# Fitting an antibody to a tyrosine-bearing loop

How does an antibody grip a surface that is partly aromatic, partly charged and partly bare backbone? Rings need cover, charges need partners or water, and buried peptide groups need hydrogen bonds. Our site, on a helix-turn-helix type 11 domain-containing protein from Lachnoanaerobaculum, poses all three problems.

Target sequence: MDEKHKLCEKVRQQANIDSIRERTHLTAEDIAYLLSRSISVAYKILNDLNSDLEAEGYYTVRGRVPKKYFCDRFNIPYESVS

Starting antibody Fv: VH: EVKLQESGGGLVQPGGSLKLSCATSGFTFSKYVMYWVRQTPEKRLEWVAYITGYEGETYYPDTVKGRFTISRDNAKNTLYLQMSRLKSEDTAMYYCARAGKGGAMDYWGQGTTVTVSS VL: DIVLTQSPSSLSASLGDTITITCHASQNDERYLSWYQQKPGNIPKLLIYKASSLHTGVPSRFSGSGSGTGFTLTISSLQPEDIATYYCQQGFELSVTFGGGTKLEIK

The predicted pose of the binder on its target:
Amino acid sequence: MDEKHKLCEKVRQQANIDSIRERTHLTAEDIAYLLSRSISVAYKILNDLNSDLEAEGYYTVRGRVPKKYFCDRFNIPYESVS
Amino acid sequence: EVKLQESGGGLVQPGGSLKLSCATSGFTFSKYVMYWVRQTPEKRLEWVAYITGYEGETYYPDTVKGRFTISRDNAKNTLYLQMSRLKSEDTAMYYCARAGKGGAMDYWGQGTTVTVSS
Amino acid sequence: DIVLTQSPSSLSASLGDTITITCHASQNDERYLSWYQQKPGNIPKLLIYKASSLHTGVPSRFSGSGSGTGFTLTISSLQPEDIATYYCQQGFELSVTFGGGTKLEIK
């Protein structure tokens, strides 16, 4: 039981990072995963990042944020998620 | 307070080159999308180039693509426009501008005049 | 590329009038239309962004409306300082264009 649940979590975590590496933009679910925060907090972060981007003259897409922008703002090496 | 100031305009012969500068202060320059926009003697406004902040990607209309290069030096808070193979049609007042919400140009410099004449 | 067609190209109106200026986009531009004012001898200044949002410090007698391909700048209670040329501008991904301008005079 415990070992099956641990294996399921490892498979889920690997699928998350593999999916993130393939994309140029992040969803709130990606942010929640990368920052180990709740989905509610991740939506706030996503919305704040897109608000900042818009104020800085970028076109934004609802529900998405550029992965490079996120990495720059959180001091995450882009290569670690690409 | 946001300030933008262009310099480097002047009189140049057709086929010549010129480099414009735009000194900025009062905002975190490296984050913002920046424009060059020109106003012709007929008072038409024309976009010339823009450059993104964190990725430094550049974009141009076909009228100047291959002849003009926008660049930025984030350490000096300065935007540049390198113009080459200048034509009489490039005669204009050149403004730098900061992009804000909706791609709107919320702050403009005072402009620098470029005259291309033999 | 989106072509912006402003009309009229020039307009003469009386103090206190309400006037409208239109900007027609050759393609649907639902989000990213701006309006600028350029008084004689001055640099352009932003009035309206995202079709209808008033820029900071702009008098409330200025308003913008529209979506898709048709946009309108409305100036109510015209004042002497409203003598200017007005430009619309769209910023769509990878491309930026301006309208031809509308010169407003007050008789």

Numbering is sequential along each chain, and antibody residues are marked VH or VL. All structures and binding outcomes here are computed predictions, not measurements.

On the target, a helix carrying Glu54, Ala55 and Glu56 runs into a loop of Gly57, Tyr58, Tyr59 and Thr60. Another helix supplies Lys68 and Tyr69. Initially, the antibody's CDR-H1 and CDR-H2 loops meet target Glu56 and Tyr58, CDR-H3 lies against target Ala55 and Gly57, and CDR-L1 covers target Tyr59. Each step mutates the best design so far, the incumbent, and is judged against it.

## Step 1: VH Val33Ala

Q: Does VH Val33Ala push predicted affinity up or down?

A: Down, sharply. VH Val33 in CDR-H1 shares a backbone hydrogen bond with target Glu56 and rests against target Gly57 and Tyr58. With alanine, no reliable pose emerges. Alanine keeps the backbone groups, so the missing methyls probably matter.

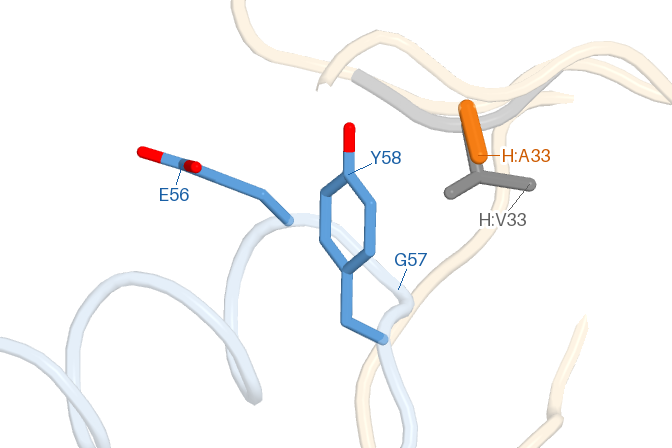
VH Val33Ala overlaid on the earlier pose, with the old side chain gray, the new one orange, and target Glu56, Gly57 and Tyr58 blue. The close-ups each come from a single predicted structure, whose polar contacts are dashed; the discussion ignores those that don't recur across predictions.

## Step 2: VH Gly100Tyr

Q: Which way does modelled binding move with VH Gly100Tyr?

A: Downward. This CDR-H3 glycine skims target Glu54, Ala55 and Gly57. The variant cannot be placed confidently; perhaps the ring lacks room, or the loop needs glycine's flexibility.

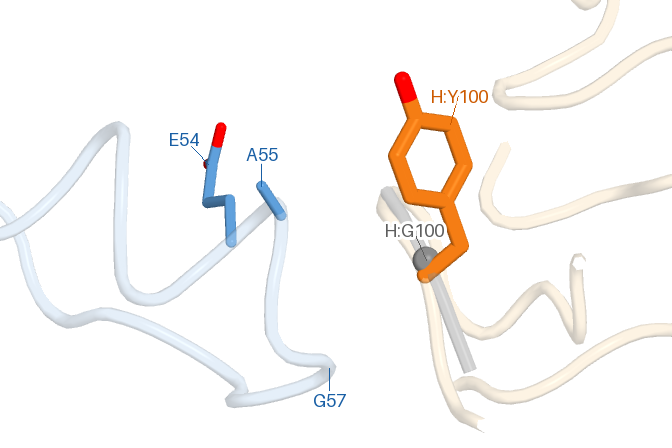
VH Gly100Tyr beside target Glu54, Ala55 and Gly57.

## Step 3: VH Ala99Glu + VH Lys101Arg + VH Gly102Ser + VL Arg31Tyr

Q: Should we expect these four mutations to improve the binder?

A: No, expect a steep decline. VH Ala99, Lys101 and Gly102 lie by target Gly57, Ala55 and Glu54, respectively, while VL Arg31 meets target Tyr59. Adding glutamate near an acidic helix may be costly, but without a dependable pose or separate tests we cannot assign blame.

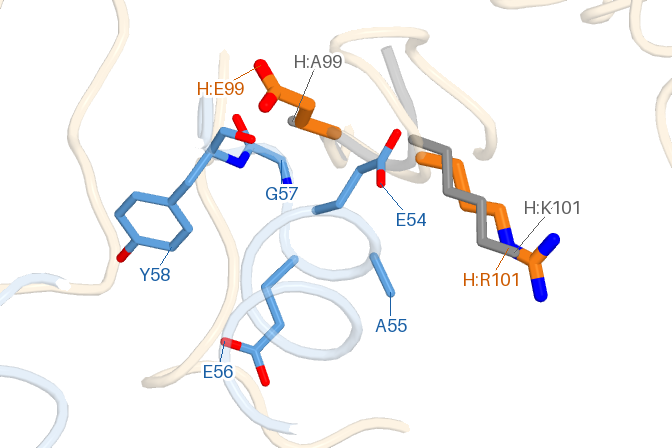
VH Ala99Glu + VH Lys101Arg overlaid on the earlier pose, with target Glu54 through Tyr58.

## Step 4: VH Gly103Ala

Q: Would you say VH Gly103Ala raises or lowers predicted affinity?

A: It raises it, and the variant becomes the incumbent. Glycine has no lasting target contact, whereas alanine reaches target Tyr59, as VH Tyr50 now does too. The methyl plausibly fills a small space beside that ring.

CDR-H2 also adjusts. VH Glu55 gains a hydrogen bond to target Tyr58, and VH Tyr54 exchanges its contacts with target Tyr58 and Lys68 for packing against Asp72.

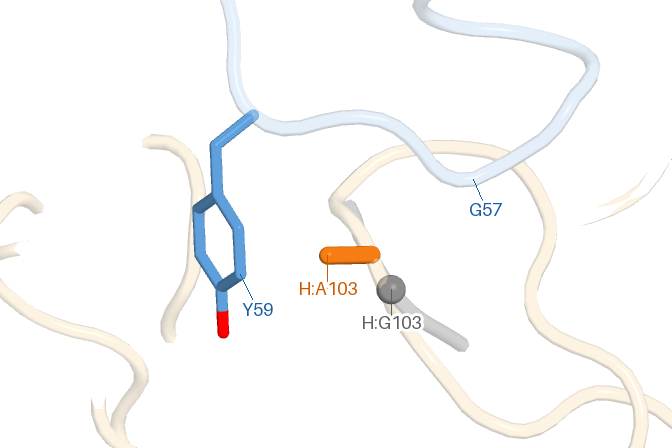
VH Gly103Ala with target Gly57 and Tyr59.

## Step 5: VH Ala99Gly

Q: In which direction does VH Ala99Gly take computed binding?

A: Far downward. The mutation removes a methyl from a residue nestled against target Gly57, and the pose becomes uncertain. In this incumbent, lost packing or a looser CDR-H3 could be responsible.

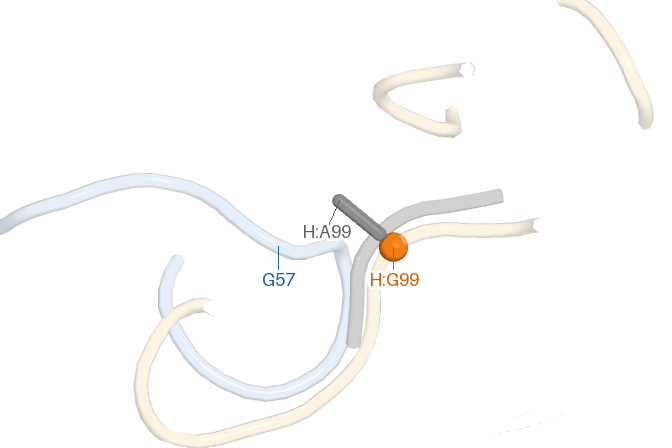
VH Ala99Gly beside target Gly57.

## Step 6: VH Tyr32Ile

Q: If we introduce VH Tyr32Ile, should the binder improve?

A: No, expect a large decline. Both side chains contact target Glu56, though elsewhere VL Leu94 loses the contact it has with target Tyr59 in the incumbent. The flat ring may support CDR-H1 better, but the contacts explain little.

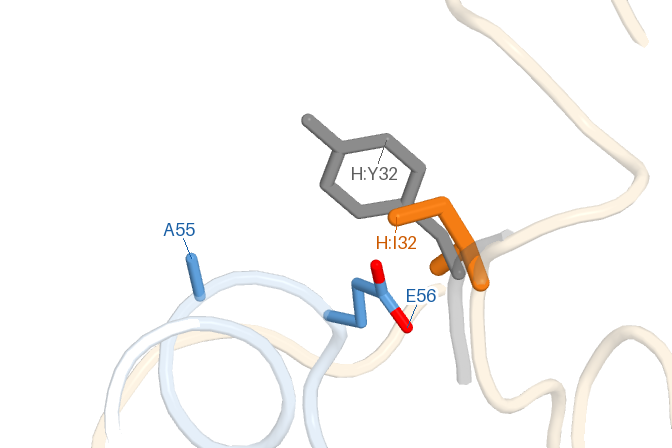
VH Tyr32Ile with target Ala55 and Glu56.

## Step 7: VH Thr52Arg

Q: Is predicted affinity higher or lower with VH Thr52Arg?

A: Much lower. Threonine sits against target Tyr58, and arginine yields no trustworthy pose. A long, charged side chain may be hard to accommodate beside that ring.

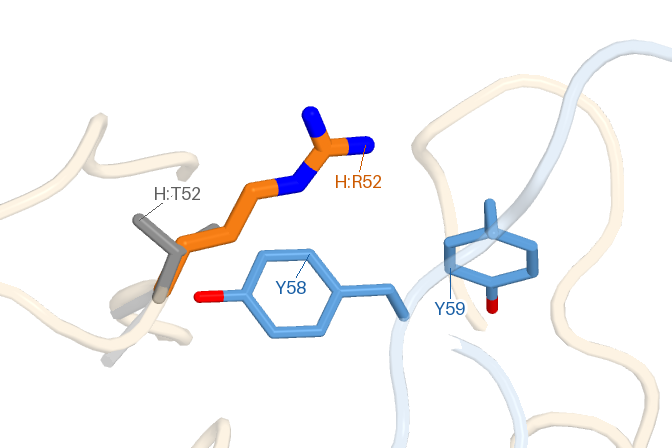
VH Thr52Arg overlaid on the earlier pose, with target Tyr58 and Tyr59.

## Step 8: VH Thr52Gln + VH Tyr54Arg + VH Glu55Trp + VH Ala99Gly

Q: Which way does modelled binding go with these four together?

A: Upward, and all four enter the incumbent. VH Gln52 preserves contact with target Tyr58. Where tyrosine meets target Asp72, VH Arg54 instead forms a salt bridge with target Glu56, packs against Tyr58 and Tyr69, and hydrogen-bonds to Tyr58 through its backbone. VH Trp55 gives up glutamate's hydrogen bond but extends its cover from target Tyr58 and Lys68 to Leu53 and Tyr69. The VH Lys31 backbone also bonds to target Tyr58.

VH Gly99, harmful alone, only grazes target Ala55 through Gly57. Charge pairing and broader nonpolar burial may outweigh or remove its cost, though no single mutation can claim the gain.

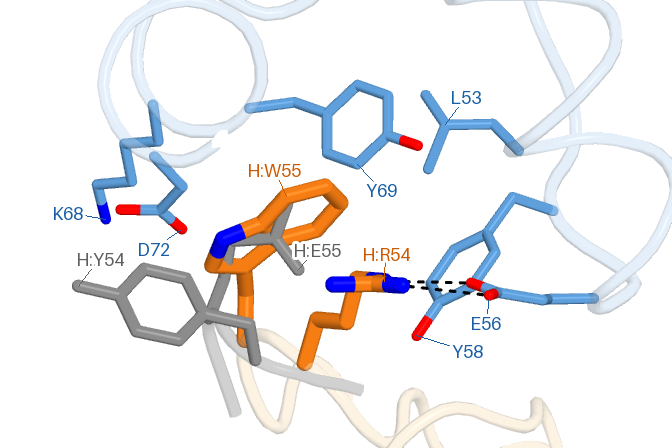
VH Glu55Trp + VH Tyr54Arg among target Leu53, Glu56, Tyr58, Lys68 and Tyr69.

## Step 9: VL Phe92Ser

Q: Should we expect an improvement from VL Phe92Ser?

A: No, expect a large drop. This CDR-L3 phenylalanine has no stable target contact, and serine merely brushes target Tyr59. Yet VL Arg31 loses a hydrogen bond to the target Thr60 backbone, and VL Leu94 leaves target Tyr59. The ring may brace the neighbouring loops.

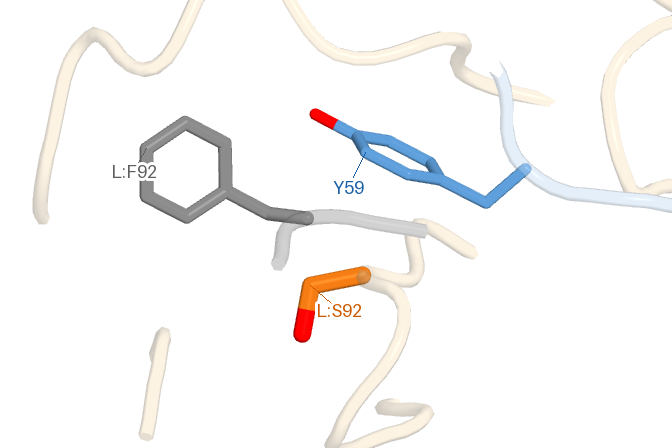
VL Phe92Ser near target Tyr59.

## Step 10: VH Gln52Thr + VH Arg54Tyr + VH Trp55Glu + VL Gly91Pro

Q: Does this combination push predicted affinity up or down?

A: Far down. Restoring the original CDR-H2 removes the salt bridge to target Glu56 and tryptophan's broad packing, although VL Pro91 gains firmer contact with target Tyr59. This fits a valuable role for VH Arg54 and Trp55, but proline may impose its own cost.

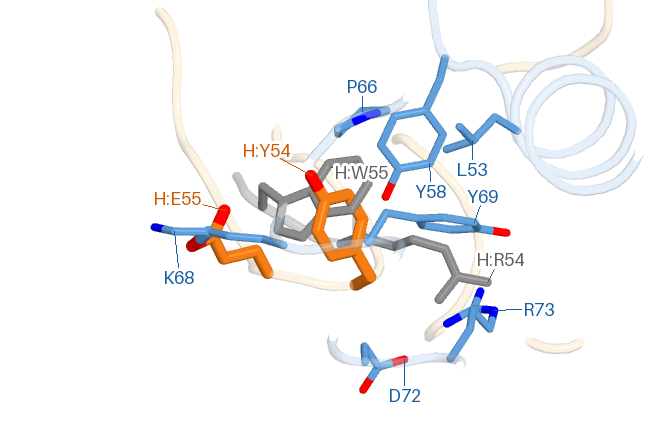
VH Arg54Tyr + VH Trp55Glu among target Leu53, Tyr58, Lys68 and Tyr69.

## Step 11: VH Arg54Pro

Q: Where does computed binding go with VH Arg54Pro?

A: Steeply downward, with no convincing pose. Proline cannot replace arginine's salt bridge to target Glu56. It also lacks an amide hydrogen and restricts the loop, which may disrupt the backbone bond to target Tyr58.

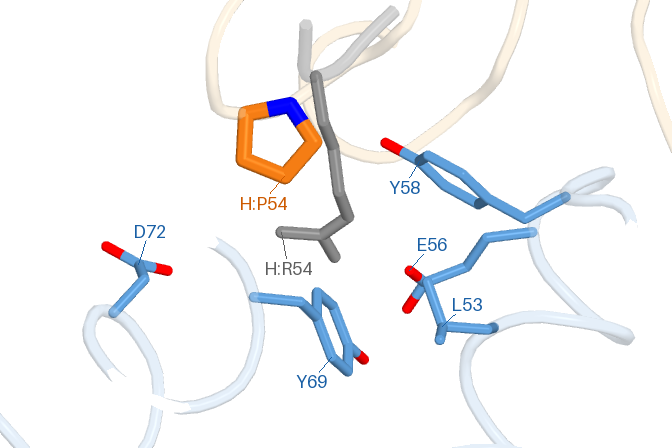
VH Arg54Pro with target Glu56, Tyr58 and Tyr69.

## Step 12: VH Ala103Leu + VL Glu30Asp + VL Tyr32Ala + VL Leu94Gly

Q: Would these four mutations improve the binder?

A: No, expect much weaker binding. VH Leu103 reaches target Glu54 and Gly57 as well as Tyr59, while VL position 30 still makes no steady contact. Shortening VL Tyr32 and Leu94 removes their packing against target Tyr59 and the tyrosine's bond to the target Thr60 backbone. Those losses may dominate, but the effects are entangled.

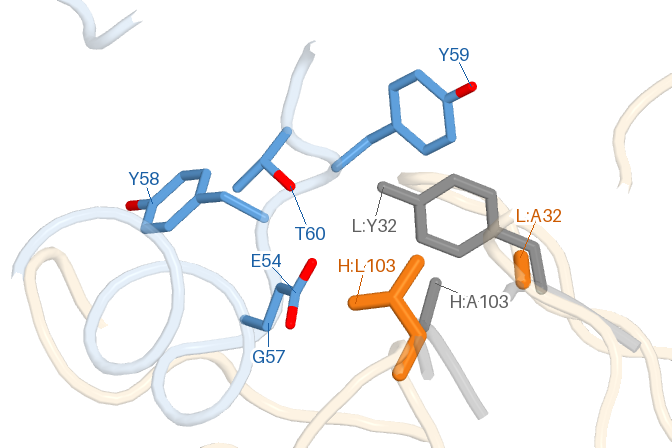
VH Ala103Leu + VL Tyr32Ala with target Glu54, Gly57, Tyr59 and Thr60.

## Step 13: VL Glu30Tyr

Q: Do you think VL Glu30Tyr sends predicted affinity up or down?

A: Down, by a lot. Neither residue holds the target steadily, so the effect seems indirect. VL Phe92 gains contact with target Tyr59, but VH Ala103 and VL Leu94 lose theirs, and VL Tyr32 no longer bonds to target Thr60.

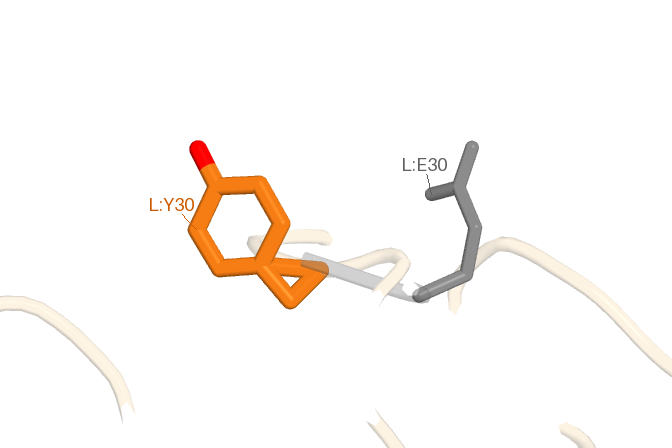
VL Glu30Tyr, with the earlier binder overlaid on the new pose and no target residue close enough to draw.

## Step 14: VH Tyr32Lys + VH Gly53Glu + VH Arg54Phe + VL Gly91Leu

Q: In which direction does this set move modelled binding?

A: Sharply downward. The pose shifts, and target Glu56 loses its salt bridge with VH position 54, its backbone bond with VH Val33 and its packing with VH positions 31 and 32. VH Glu53 also lacks glycine's backbone bond to target Tyr58. New contacts, including VL Leu91 against target Tyr59 and a salt bridge from VL Glu93 to target Arg64, apparently cannot compensate.

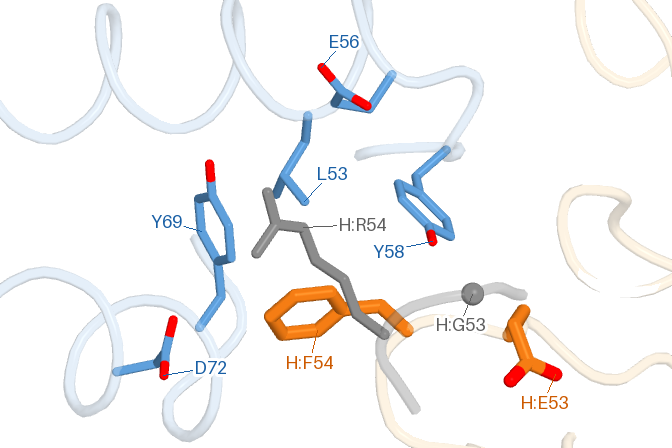
VH Arg54Phe + VH Gly53Glu with target Glu56, Tyr58 and Tyr69.

## Step 15: VH Gly102Ala

Q: If we introduce VH Gly102Ala, should we expect improvement?

A: No, expect a decline. Glycine's faint contact with target Glu54 disappears, as does the salt bridge from VL Lys50 to that glutamate. Even a methyl may disturb the local geometry.

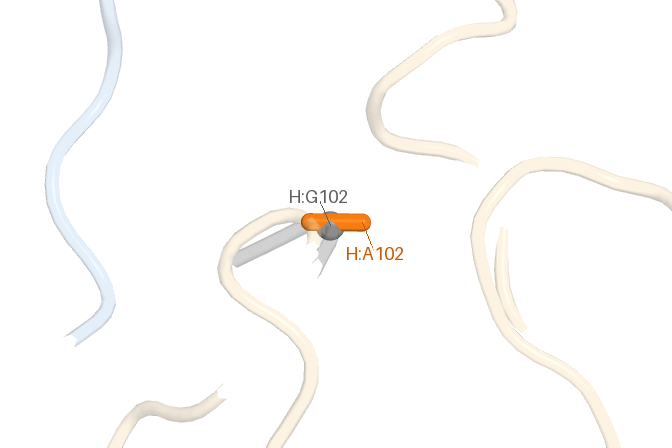
VH Gly102Ala, with no target residue near enough to show.

## Step 16: VH Tyr50Met

Q: Does predicted affinity rise or fall with VH Tyr50Met?

A: It falls steeply. Tyrosine leans on target Tyr59, and methionine does not. Although VL Phe92 now touches that ring, VH Ala103 loses it, and VL Arg31 loses its bond to target Thr60. A rigid aromatic side chain seems to help organize this region.

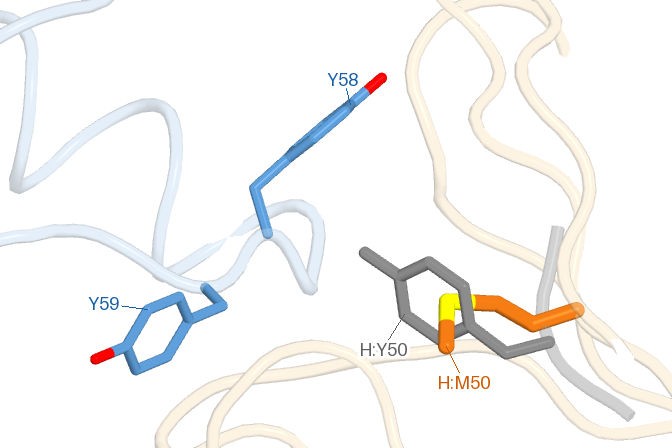
VH Tyr50Met beside target Tyr58 and Tyr59.

## Step 17: VL Leu94Glu

Q: Which way does computed binding change with VL Leu94Glu?

A: Upward, giving a new incumbent. Leucine's contact with target Tyr59 disappears, and glutamate finds no steady target partner. However, the VL Phe92 backbone now hydrogen-bonds to target Tyr59, and VL Glu93 packs against it. A more water-loving residue may let CDR-L3 settle differently.

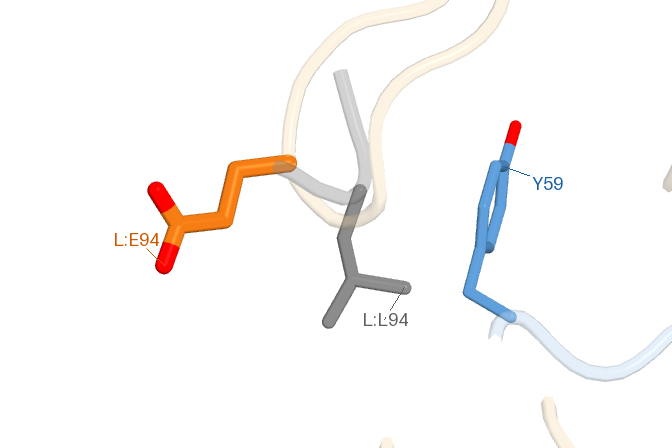
VL Leu94Glu near target Tyr59.

## Step 18: VL Tyr32Trp

Q: Should VL Tyr32Trp improve the binder?

A: No, expect a large decline. Tryptophan still covers target Tyr59 but loses tyrosine's hydrogen bond to the target Thr60 backbone. VL Arg31 loses its bond there too, and VH Tyr50 leaves target Tyr59. Tyrosine's hydroxyl and size probably both matter.

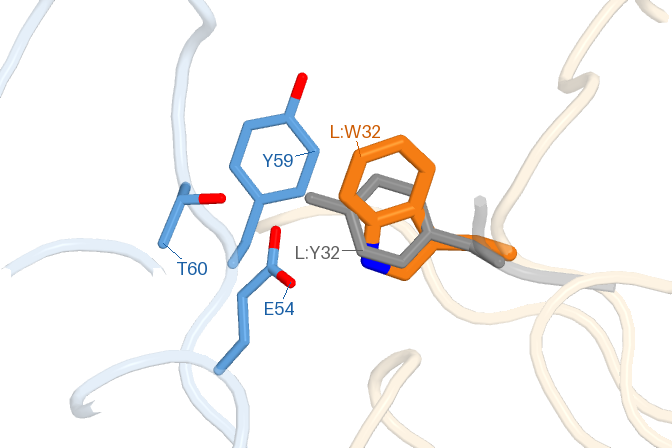
VL Tyr32Trp with target Glu54, Tyr59 and Thr60.

## What this target wants

The best design comes from step 17 and carries VH Thr52Gln + VH Tyr54Arg + VH Glu55Trp + VH Ala99Gly + VH Gly103Ala + VL Leu94Glu. Its predicted binding is far better than the starting design's, with moderate confidence in the modelled interface.

Final sequence: VH: EVKLQESGGGLVQPGGSLKLSCATSGFTFSKYVMYWVRQTPEKRLEWVAYIQGRWGETYYPDTVKGRFTISRDNAKNTLYLQMSRLKSEDTAMYYCARGGKGAAMDYWGQGTTVTVSS VL: DIVLTQSPSSLSASLGDTITITCHASQNDERYLSWYQQKPGNIPKLLIYKASSLHTGVPSRFSGSGSGTGFTLTISSLQPEDIATYYCQQGFEESVTFGGGTKLEIK

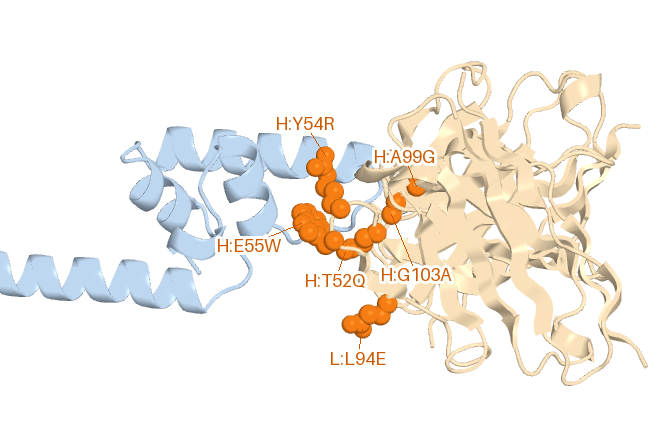
The final complex, with the target pale blue, the binder pale orange and side chains changed from the start as orange spheres.

Around target Glu56 and Tyr58, the predictions favor keeping VH Tyr32, Val33 and the backbone hydrogen bonds from VH positions 31, 33, 53 and 54. They also favor a CDR-H2 combination tested only as a group: neutral VH Gln52, positive VH Arg54 facing target Glu56, and broad, aromatic VH Trp55 over target Leu53, Tyr58, Pro66, Lys68 and Tyr69.

Around target Tyr59, they favor tyrosines at VH 50 and VL 32, a small methyl at VH 103, and glutamate over leucine at VL 94. At the edges, VL Arg31 and Tyr32 bond to the target Thr60 backbone, VL Lys50 pairs with target Glu54, and VL Glu30 now pairs with target Arg62.

The predictions discourage enlarging VH Gly100 or Gly102, placing arginine at VH 52 or proline at VH 54, and treating a residue such as VL Phe92 as dispensable because its side chain misses the target. Overall, they favor close packing around both target loop tyrosines, with the surrounding hydrogen bonds and salt bridges intact.